# Nanobody mutations against Rotaria glutaredoxin-2

The target is mitochondrial glutaredoxin-2 from Rotaria.

Target sequence: MNAINFQISNNDKRTLINATIIIFRNVFRRITLSANVASSISSNDVLVDKVQQLINNHKVIIFSKTFCPYCIKAKEILGRYKLHDYKIVELDEIPNGNEYQNILEKIIDAKTVPRIFIDGKCIGGCDDTLILHRNGDLEKILKQINTI

Starting nanobody, numbered sequentially rather than by an antibody scheme: QVQLVESGGGSVQAGGSLRLSCAASGKTLNIQIMGWFRQAPGKEREGVAALRVLGGSTYYADSVKGRFTVSLDNAKNTVYLQMNSLKPEDTALYYCAAISSNLDDVLDESNYKYWGQGTQVTVSA

Structure prediction before any mutation:
Amino acid sequence: MNAINFQISNNDKRTLINATIIIFRNVFRRITLSANVASSISSNDVLVDKVQQLINNHKVIIFSKTFCPYCIKAKEILGRYKLHDYKIVELDEIPNGNEYQNILEKIIDAKTVPRIFIDGKCIGGCDDTLILHRNGDLEKILKQINTI
Amino acid sequence: QVQLVESGGGSVQAGGSLRLSCAASGKTLNIQIMGWFRQAPGKEREGVAALRVLGGSTYYADSVKGRFTVSLDNAKNTVYLQMNSLKPEDTALYYCAAISSNLDDVLDESNYKYWGQGTQVTVSA
């Protein structure tokens, strides 16, 4: 007959109960801290995550304004390629367009449009795009990431 | 906001080789061009080699073409300068530099915003 029951002293039972309370208290405190951190997340932090997701989720993305001559020129250069993962964000046509520019300034120290990213890396603005186009580097990287 | 740290300098006899490294840190996402410059005693600083981060185009001063090779490890944000067939006239303090915009004059030091402290290369006859 196998006896599985261990005799536990009163002191051992109190130690086990105290350890259980400490573990439960620490779990509860961690849940409370996680909730407090979540409640302190501002709408600016949500928008930062959205901008970063846009940059990372598209092989080519341009932040643009419809009326900007440099934006028009940059889109014409990019449009010469048959891009299959190309996102255009017209900041003058969305709510919070100015806040998108403030976020771009925070992450890459550049606020102006156009602002172009390829495979999550900033390539710069219109003049940068033109130079990379003329010297063949733009076509090379677009082929390397299979977007043409 | 970008920090550049060179390493790999030292002394070597003529005909030898050295490899310089430059690690970039900080807000590196917008770096478009990284370059190597050198300054010999009593001379002006001159461009040696540069590359475009995107696309990988490389540029060399005529004095080092065929002997020096610039390369980039994107995962480590590190640019390298492989220096082969070294000559006494290659003796200089070598600097890593970077800029956050593309331009055509990639070996012109006046265009570079971020600079390392330099690493000494000495080539004895």

Every structure and every statement about binding here comes from prediction, not measurement.

## 1. L54R

Leu54, in the binder's CDR2, rests against target strand residues Lys121 and Ile123. With arginine there, predicted binding is weaker, and the starting sequence remains the working design. The mutant has no reliable pose, but a positive charge plausibly fits poorly beside a lysine and a hydrophobic side chain.

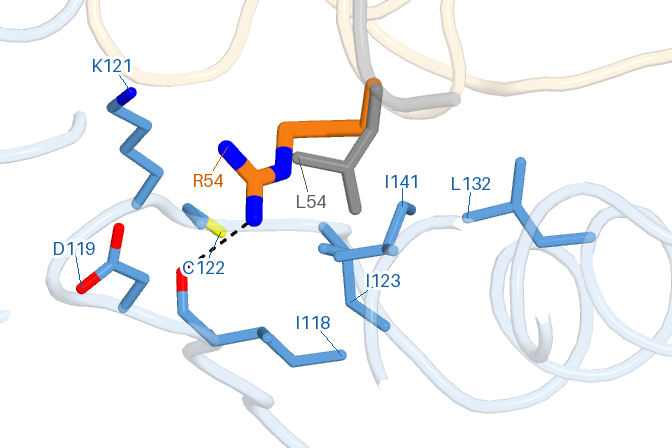
L54R near target Lys121, Ile123 and Ile141, with the old side chain gray, the new one orange and target residues blue. Only one of the repeated predictions is pictured each time, with dashes for its possible hydrogen bonds; the text goes by what most predictions agree on, which may be fewer bonds.

## 2. G55Q, Y59W and L103I

The backbone of binder Gly55 hydrogen-bonds to target Lys140, while Tyr59 and Leu103 only graze target Asn135 and Ile131, respectively. The calculation disfavors this mutant, and it is dropped. Its placement is uncertain, and no single mutation can be blamed.

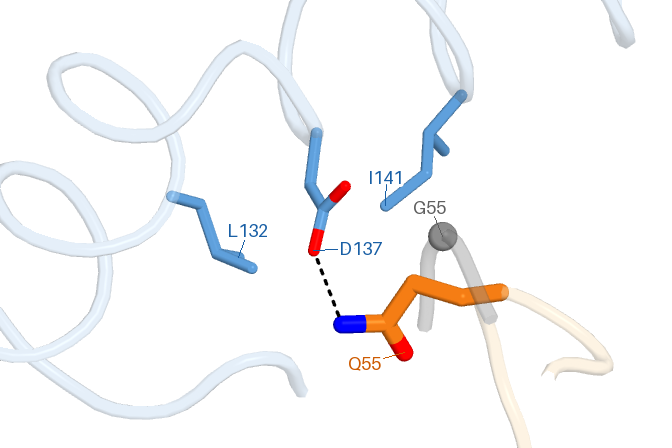
G55Q beside target Leu132, Asp137 and Ile141.

## 3. Q32V, R52H and D104I

Binder Gln32 hydrogen-bonds to the backbone of target Cys122 and lies against Ile123; Arg52 and Asp104 form salt bridges with target Asp137 and Arg134. The mutant comes out behind in the prediction and is set aside. No dependable pose emerges, though giving up complementary charges and a hydrogen-bonding side chain is a likely cost.

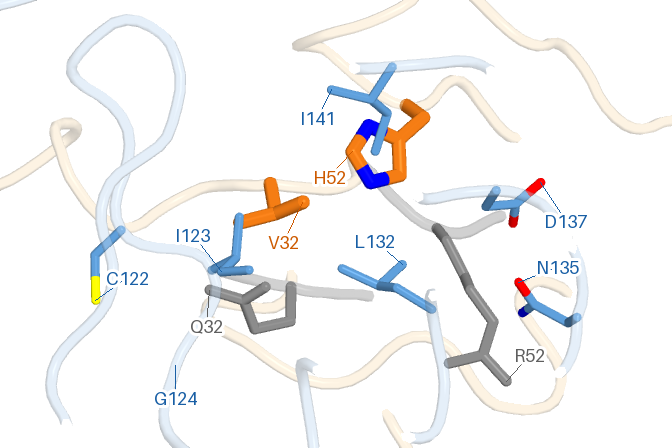
Q32V and R52H with target Cys122, Ile123 and Asp137.

## 4. G55Y, S57T and L103N

In the binder, the Gly55 backbone bonds to target Lys140, Ser57 hydrogen-bonds to target Asp137, and Leu103 brushes target Ile131. Together the mutations are expected to reduce affinity, so none is kept. Tyrosine might crowd the target helix, but without a trustworthy pose that is conjecture.

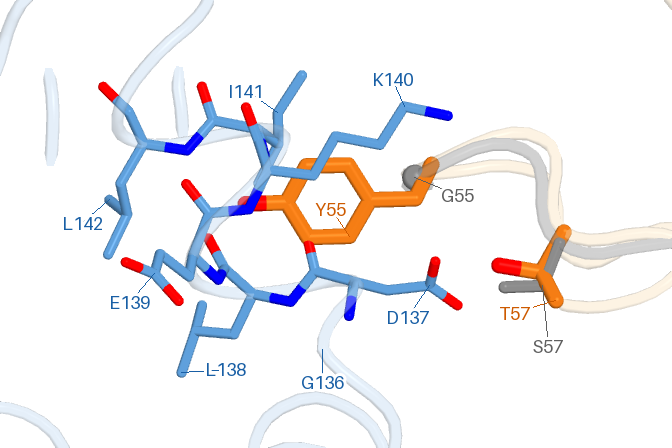
G55Y and S57T, overlaid on the working design's pose, near target Asp137, Lys140 and Ile141.

## 5. N30S, R52N and Y59R

Binder Asn30 hydrogen-bonds to the backbone of target Ile108, Arg52 pairs with target Asp137, and Tyr59 skims target Asn135. Predicted binding weakens, leaving the working design unchanged. The new contacts cannot be assigned. As in mutant 3, Arg52 is removed, which suggests that its salt bridge matters without isolating it.

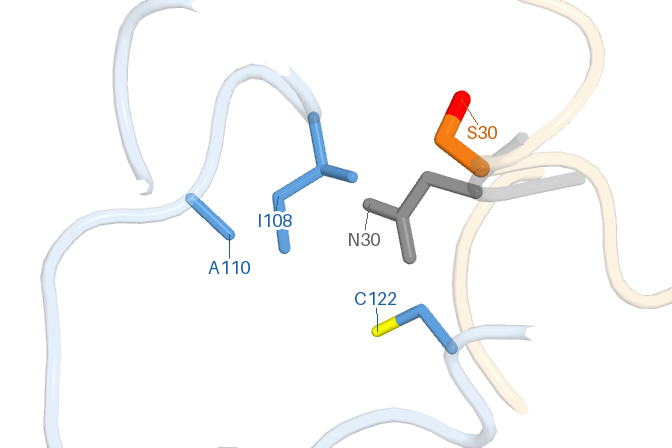
N30S, overlaid on the working design's pose, near target Ile108, Ala110 and Cys122.

## 6. Q32Y

Binder Gln32 meets the target strand at the Cys122 backbone and Ile123. Tyrosine leaves the prediction about level and is not adopted. It lies against target Ile123 and Gly124 and hydrogen-bonds to the Gly124 backbone, while binder Arg52 loses its salt bridge to target Asp137. The gains and losses may cancel.

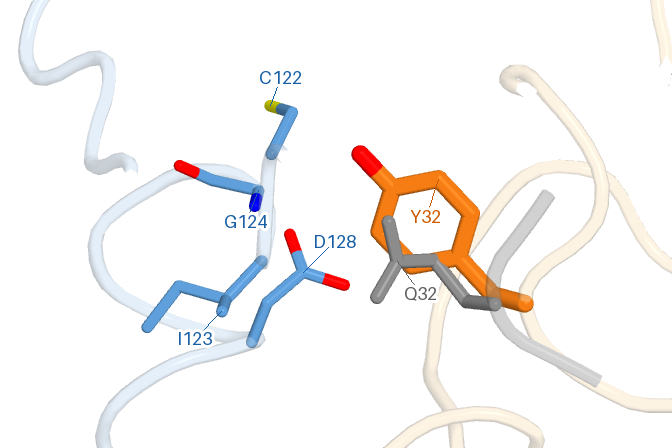
Q32Y alongside target Cys122, Ile123 and Gly124.

## 7. L29Q

Leu29, in the binder's CDR1, leans on target Ile108. The calculation favors glutamine, and L29Q enters the working design. Gln29 makes only glancing contact with target Ile107, Ile108 and Cys122, so the contacts do not explain the gain. A polar side chain may simply suit a partly exposed position.

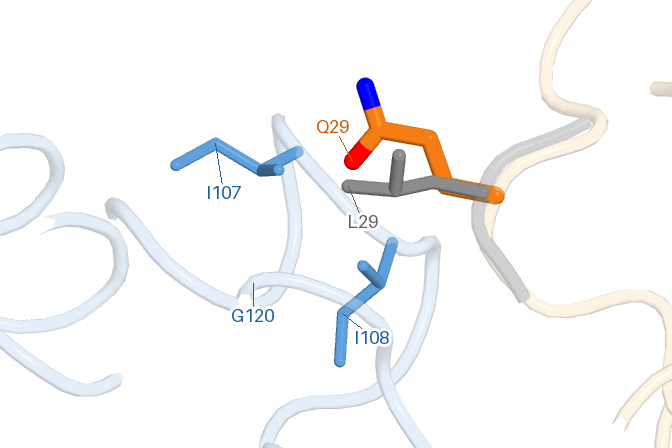
L29Q near target Ile107, Ile108 and Gly120.

## 8. D104Q

Asp104, in the binder's CDR3, forms a salt bridge with target Arg134. The modelled interface deteriorates with glutamine, so aspartate stays. Although the mutant cannot be placed with confidence, this lone mutation points to a need for negative charge, which an amide cannot supply.

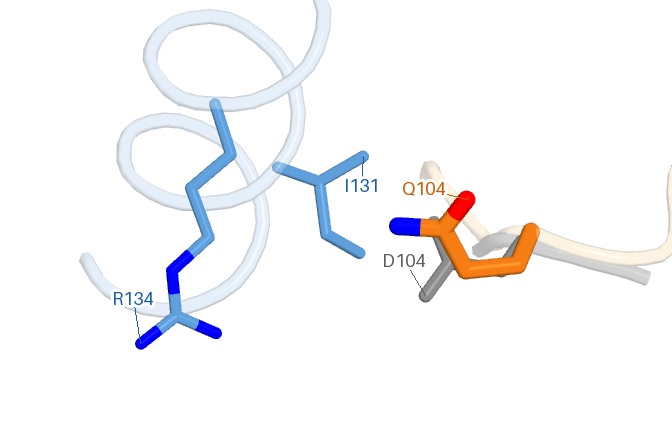
D104Q with target Ile131 and Arg134.

## 9. G55A

Binder Gly55 engages target Lys140 through a backbone hydrogen bond. With alanine, predicted binding is much stronger, and G55A joins L29Q in the working design.

Ala55 keeps that bond and now nestles against target Asp137 and Ile141. The methyl group probably fills a small gap by the helix, and it may also restrain a loop that glycine leaves flexible. The gain comes even though binder Asn102 loses its side-chain hydrogen bond to target Asp128 and its packing against Ile131.

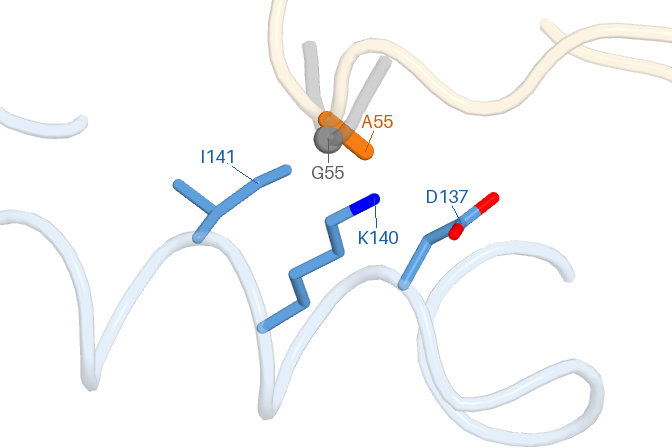
G55A beside target Asp137, Lys140 and Ile141.

## 10. L54Q

Binder Leu54 now sits against target Lys121, Ile123 and Ile141. Glutamine comes out far behind in the prediction and is rejected. It touches the same residues and even adds a hydrogen bond to the backbone of target Cys122. That bond probably fails to repay the cost of stripping water from an amide between isoleucines. Taken with L54R, this suggests a preference for a nonpolar side chain.

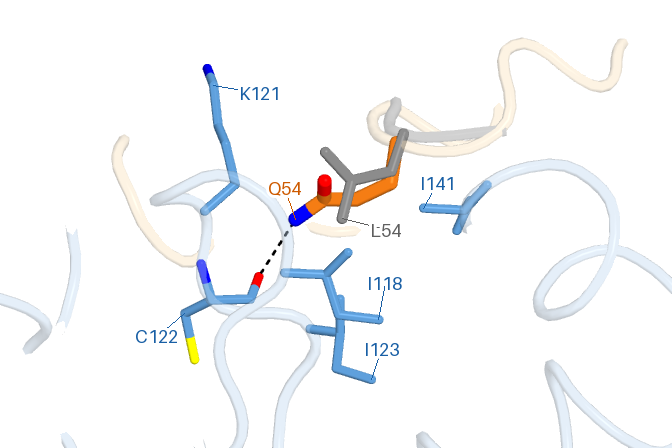
L54Q among target Lys121, Cys122, Ile123 and Ile141.

## 11. K27V, S101G and D104S

Binder Lys27 hydrogen-bonds to the backbone of target Lys106 and lies along Asp109. In CDR3, Ser101 grazes target Asp128, and Asp104 pairs with target Arg134. The calculation strongly disfavors the combination, which is discarded.

Val27 contacts target Ile108 instead, Gly101 stays marginal, and Ser104 only brushes target Ile131. Binder Asn102 regains its packing against that isoleucine. Losing the polar contacts of Lys27 and Asp104 is the likely cause, though their shares cannot be separated.

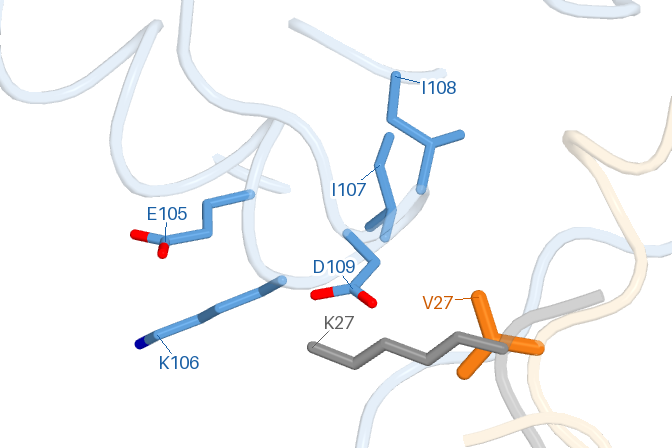
K27V near target Lys106, Ile108 and Asp109.

## 12. Q29L, Q32K and A55I

Binder Gln29 lightly touches target Ile107, Ile108 and Cys122; Gln32 engages target Cys122 and Ile123; and Ala55 meets target Asp137, Lys140 and Ile141. This set is expected to reduce affinity sharply and is not carried forward. There is no credible pose to inspect. Undoing L29Q probably contributes, while isoleucine may be too bulky at 55 and lysine poorly suited to 32.

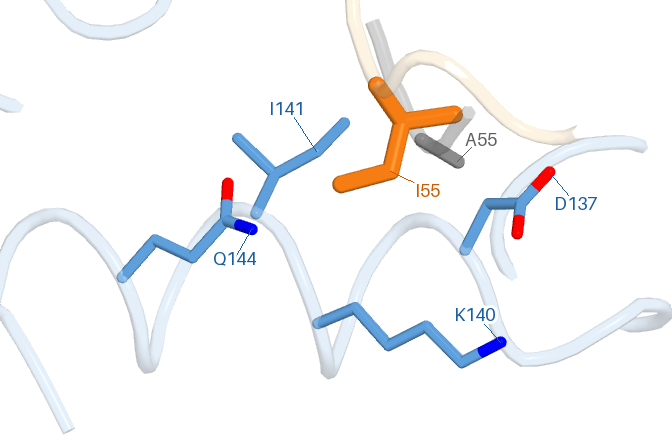
A55I with target Asp137, Lys140, Ile141 and Gln144.

## 13. N30I, L54I and N102H

Binder Asn30 bonds to the backbone of target Ile108, and Leu54 covers target Lys121, Ile123 and Ile141. Binder Asn102 rests on target Asp128 and Leu132, with its backbone hydrogen-bonded to Asp128. The modelled interface improves, and all three mutations pass into the working design.

Ile30 trades the hydrogen bond for packing against target Ile108, and Ile54 keeps leucine's partners. His102 retains asparagine's contacts and also reaches target Ile131. Better coverage of hydrophobic surface is a reasonable explanation, but no one mutation can take the credit.

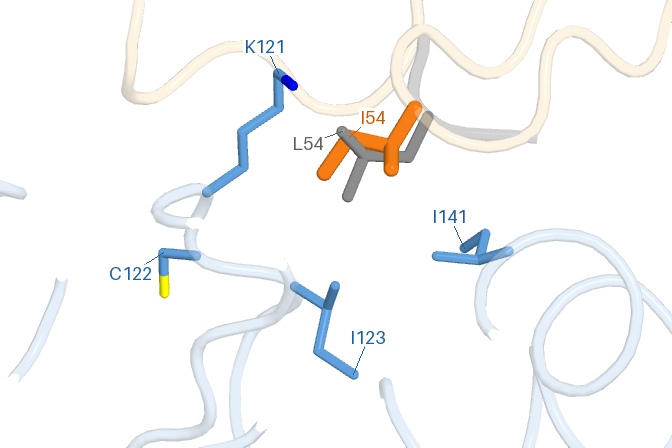
L54I among target Lys121, Ile123 and Ile141.

## 14. A55P

Binder Ala55 fits against target Asp137 and Ile141, and its backbone now bonds to both Lys140 and Gln144. Predicted binding is weaker with proline, so alanine remains.

Pro55 adds packing against target Lys140 but loses the hydrogen bond to it. The backbones of binder Gln29 and Ile31 gain bonds to target Lys121, while Ile54 loses its packing against target Ile123, as does His102 against target Ile131. The rigid ring may shift the binder enough to loosen these hydrophobic contacts.

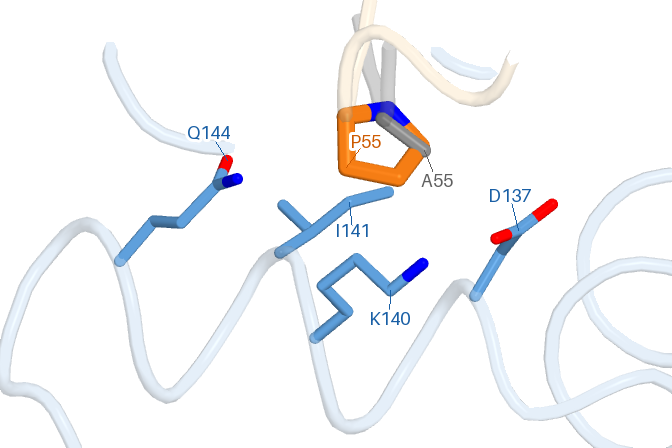
A55P beside target Asp137, Lys140, Ile141 and Gln144.

## 15. G56L, S57A and D104S

Binder Gly56 just reaches target Lys140, Ser57 hydrogen-bonds to target Asp137, and Asp104 pairs with target Arg134. The modelled interface deteriorates markedly, and the working design stands.

Leu56 finds no lasting partner, while Ala57 and Ser104 merely skim target Asp137 and Ile131, respectively. Binder Tyr59 gains a hydrogen bond to target Asp137, but Ala55 loses its backbone bonds to target Lys140 and Gln144. A disturbed CDR2 and the missing salt bridge probably both contribute.

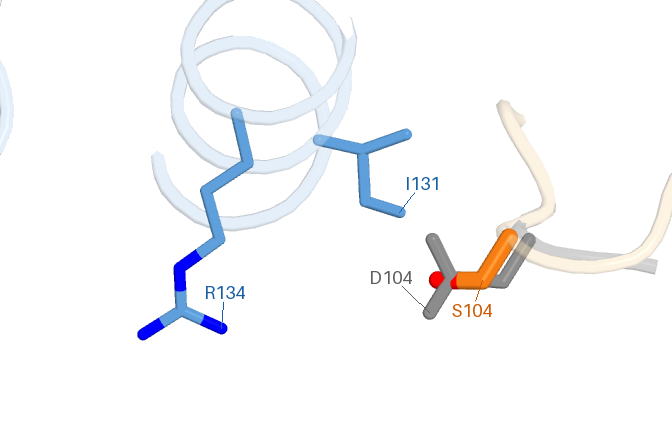
D104S with target Ile131 and Arg134.

## The final design

The best design overall carries L29Q, N30I, L54I, G55A and N102H. It comes out far ahead of the start in the prediction, with a confidently modelled interface.

Final sequence: QVQLVESGGGSVQAGGSLRLSCAASGKTQIIQIMGWFRQAPGKEREGVAALRVIAGSTYYADSVKGRFTVSLDNAKNTVYLQMNSLKPEDTALYYCAAISSHLDDVLDESNYKYWGQGTQVTVSA

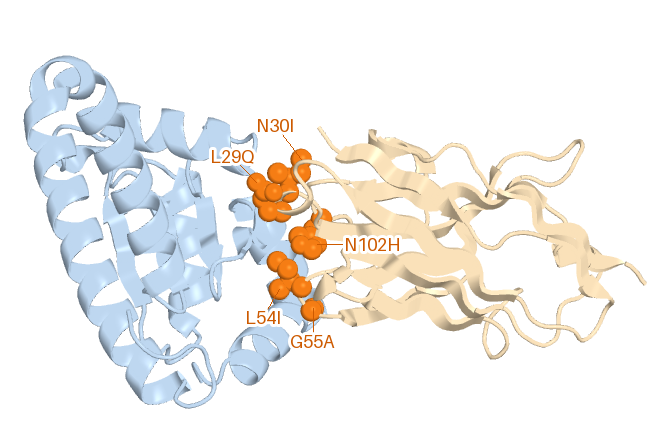
The final complex, with the target pale blue, the binder pale orange and side chains that differ from the start as orange spheres.

## What this target wants from a binder

The predictions favor close nonpolar packing from CDR2: leucine or isoleucine at 54 against target Ile123 and Ile141, and alanine at 55, with its backbone bonded to target Lys140 and Gln144. They argue against polar or charged residues at 54 and proline at 55. Bulkier residues at 55 are also disfavored, though only tested alongside other mutations.

Around this patch, the favored designs keep complementary charges. The best supported is binder Asp104 opposite target Arg134, since every mutant lacking it falls behind. Binder Arg52 and Ser57 at target Asp137, and binder Lys27 at target Lys106 and Asp109, also look worth preserving, on evidence from combined mutations alone.

Elsewhere, the calculation prefers glutamine to leucine at binder position 29, which in the final model bonds to the backbone of target Ile107. Position 32 accepts glutamine or tyrosine, each hydrogen-bonding to the target strand's backbone. Binder Ile30 against target Ile108, and binder His102 across target Asp128, Ile131 and Leu132, are favored as a set with Ile54. Throughout, the predictions caution against trading hydrophobic fit for extra hydrogen bonds.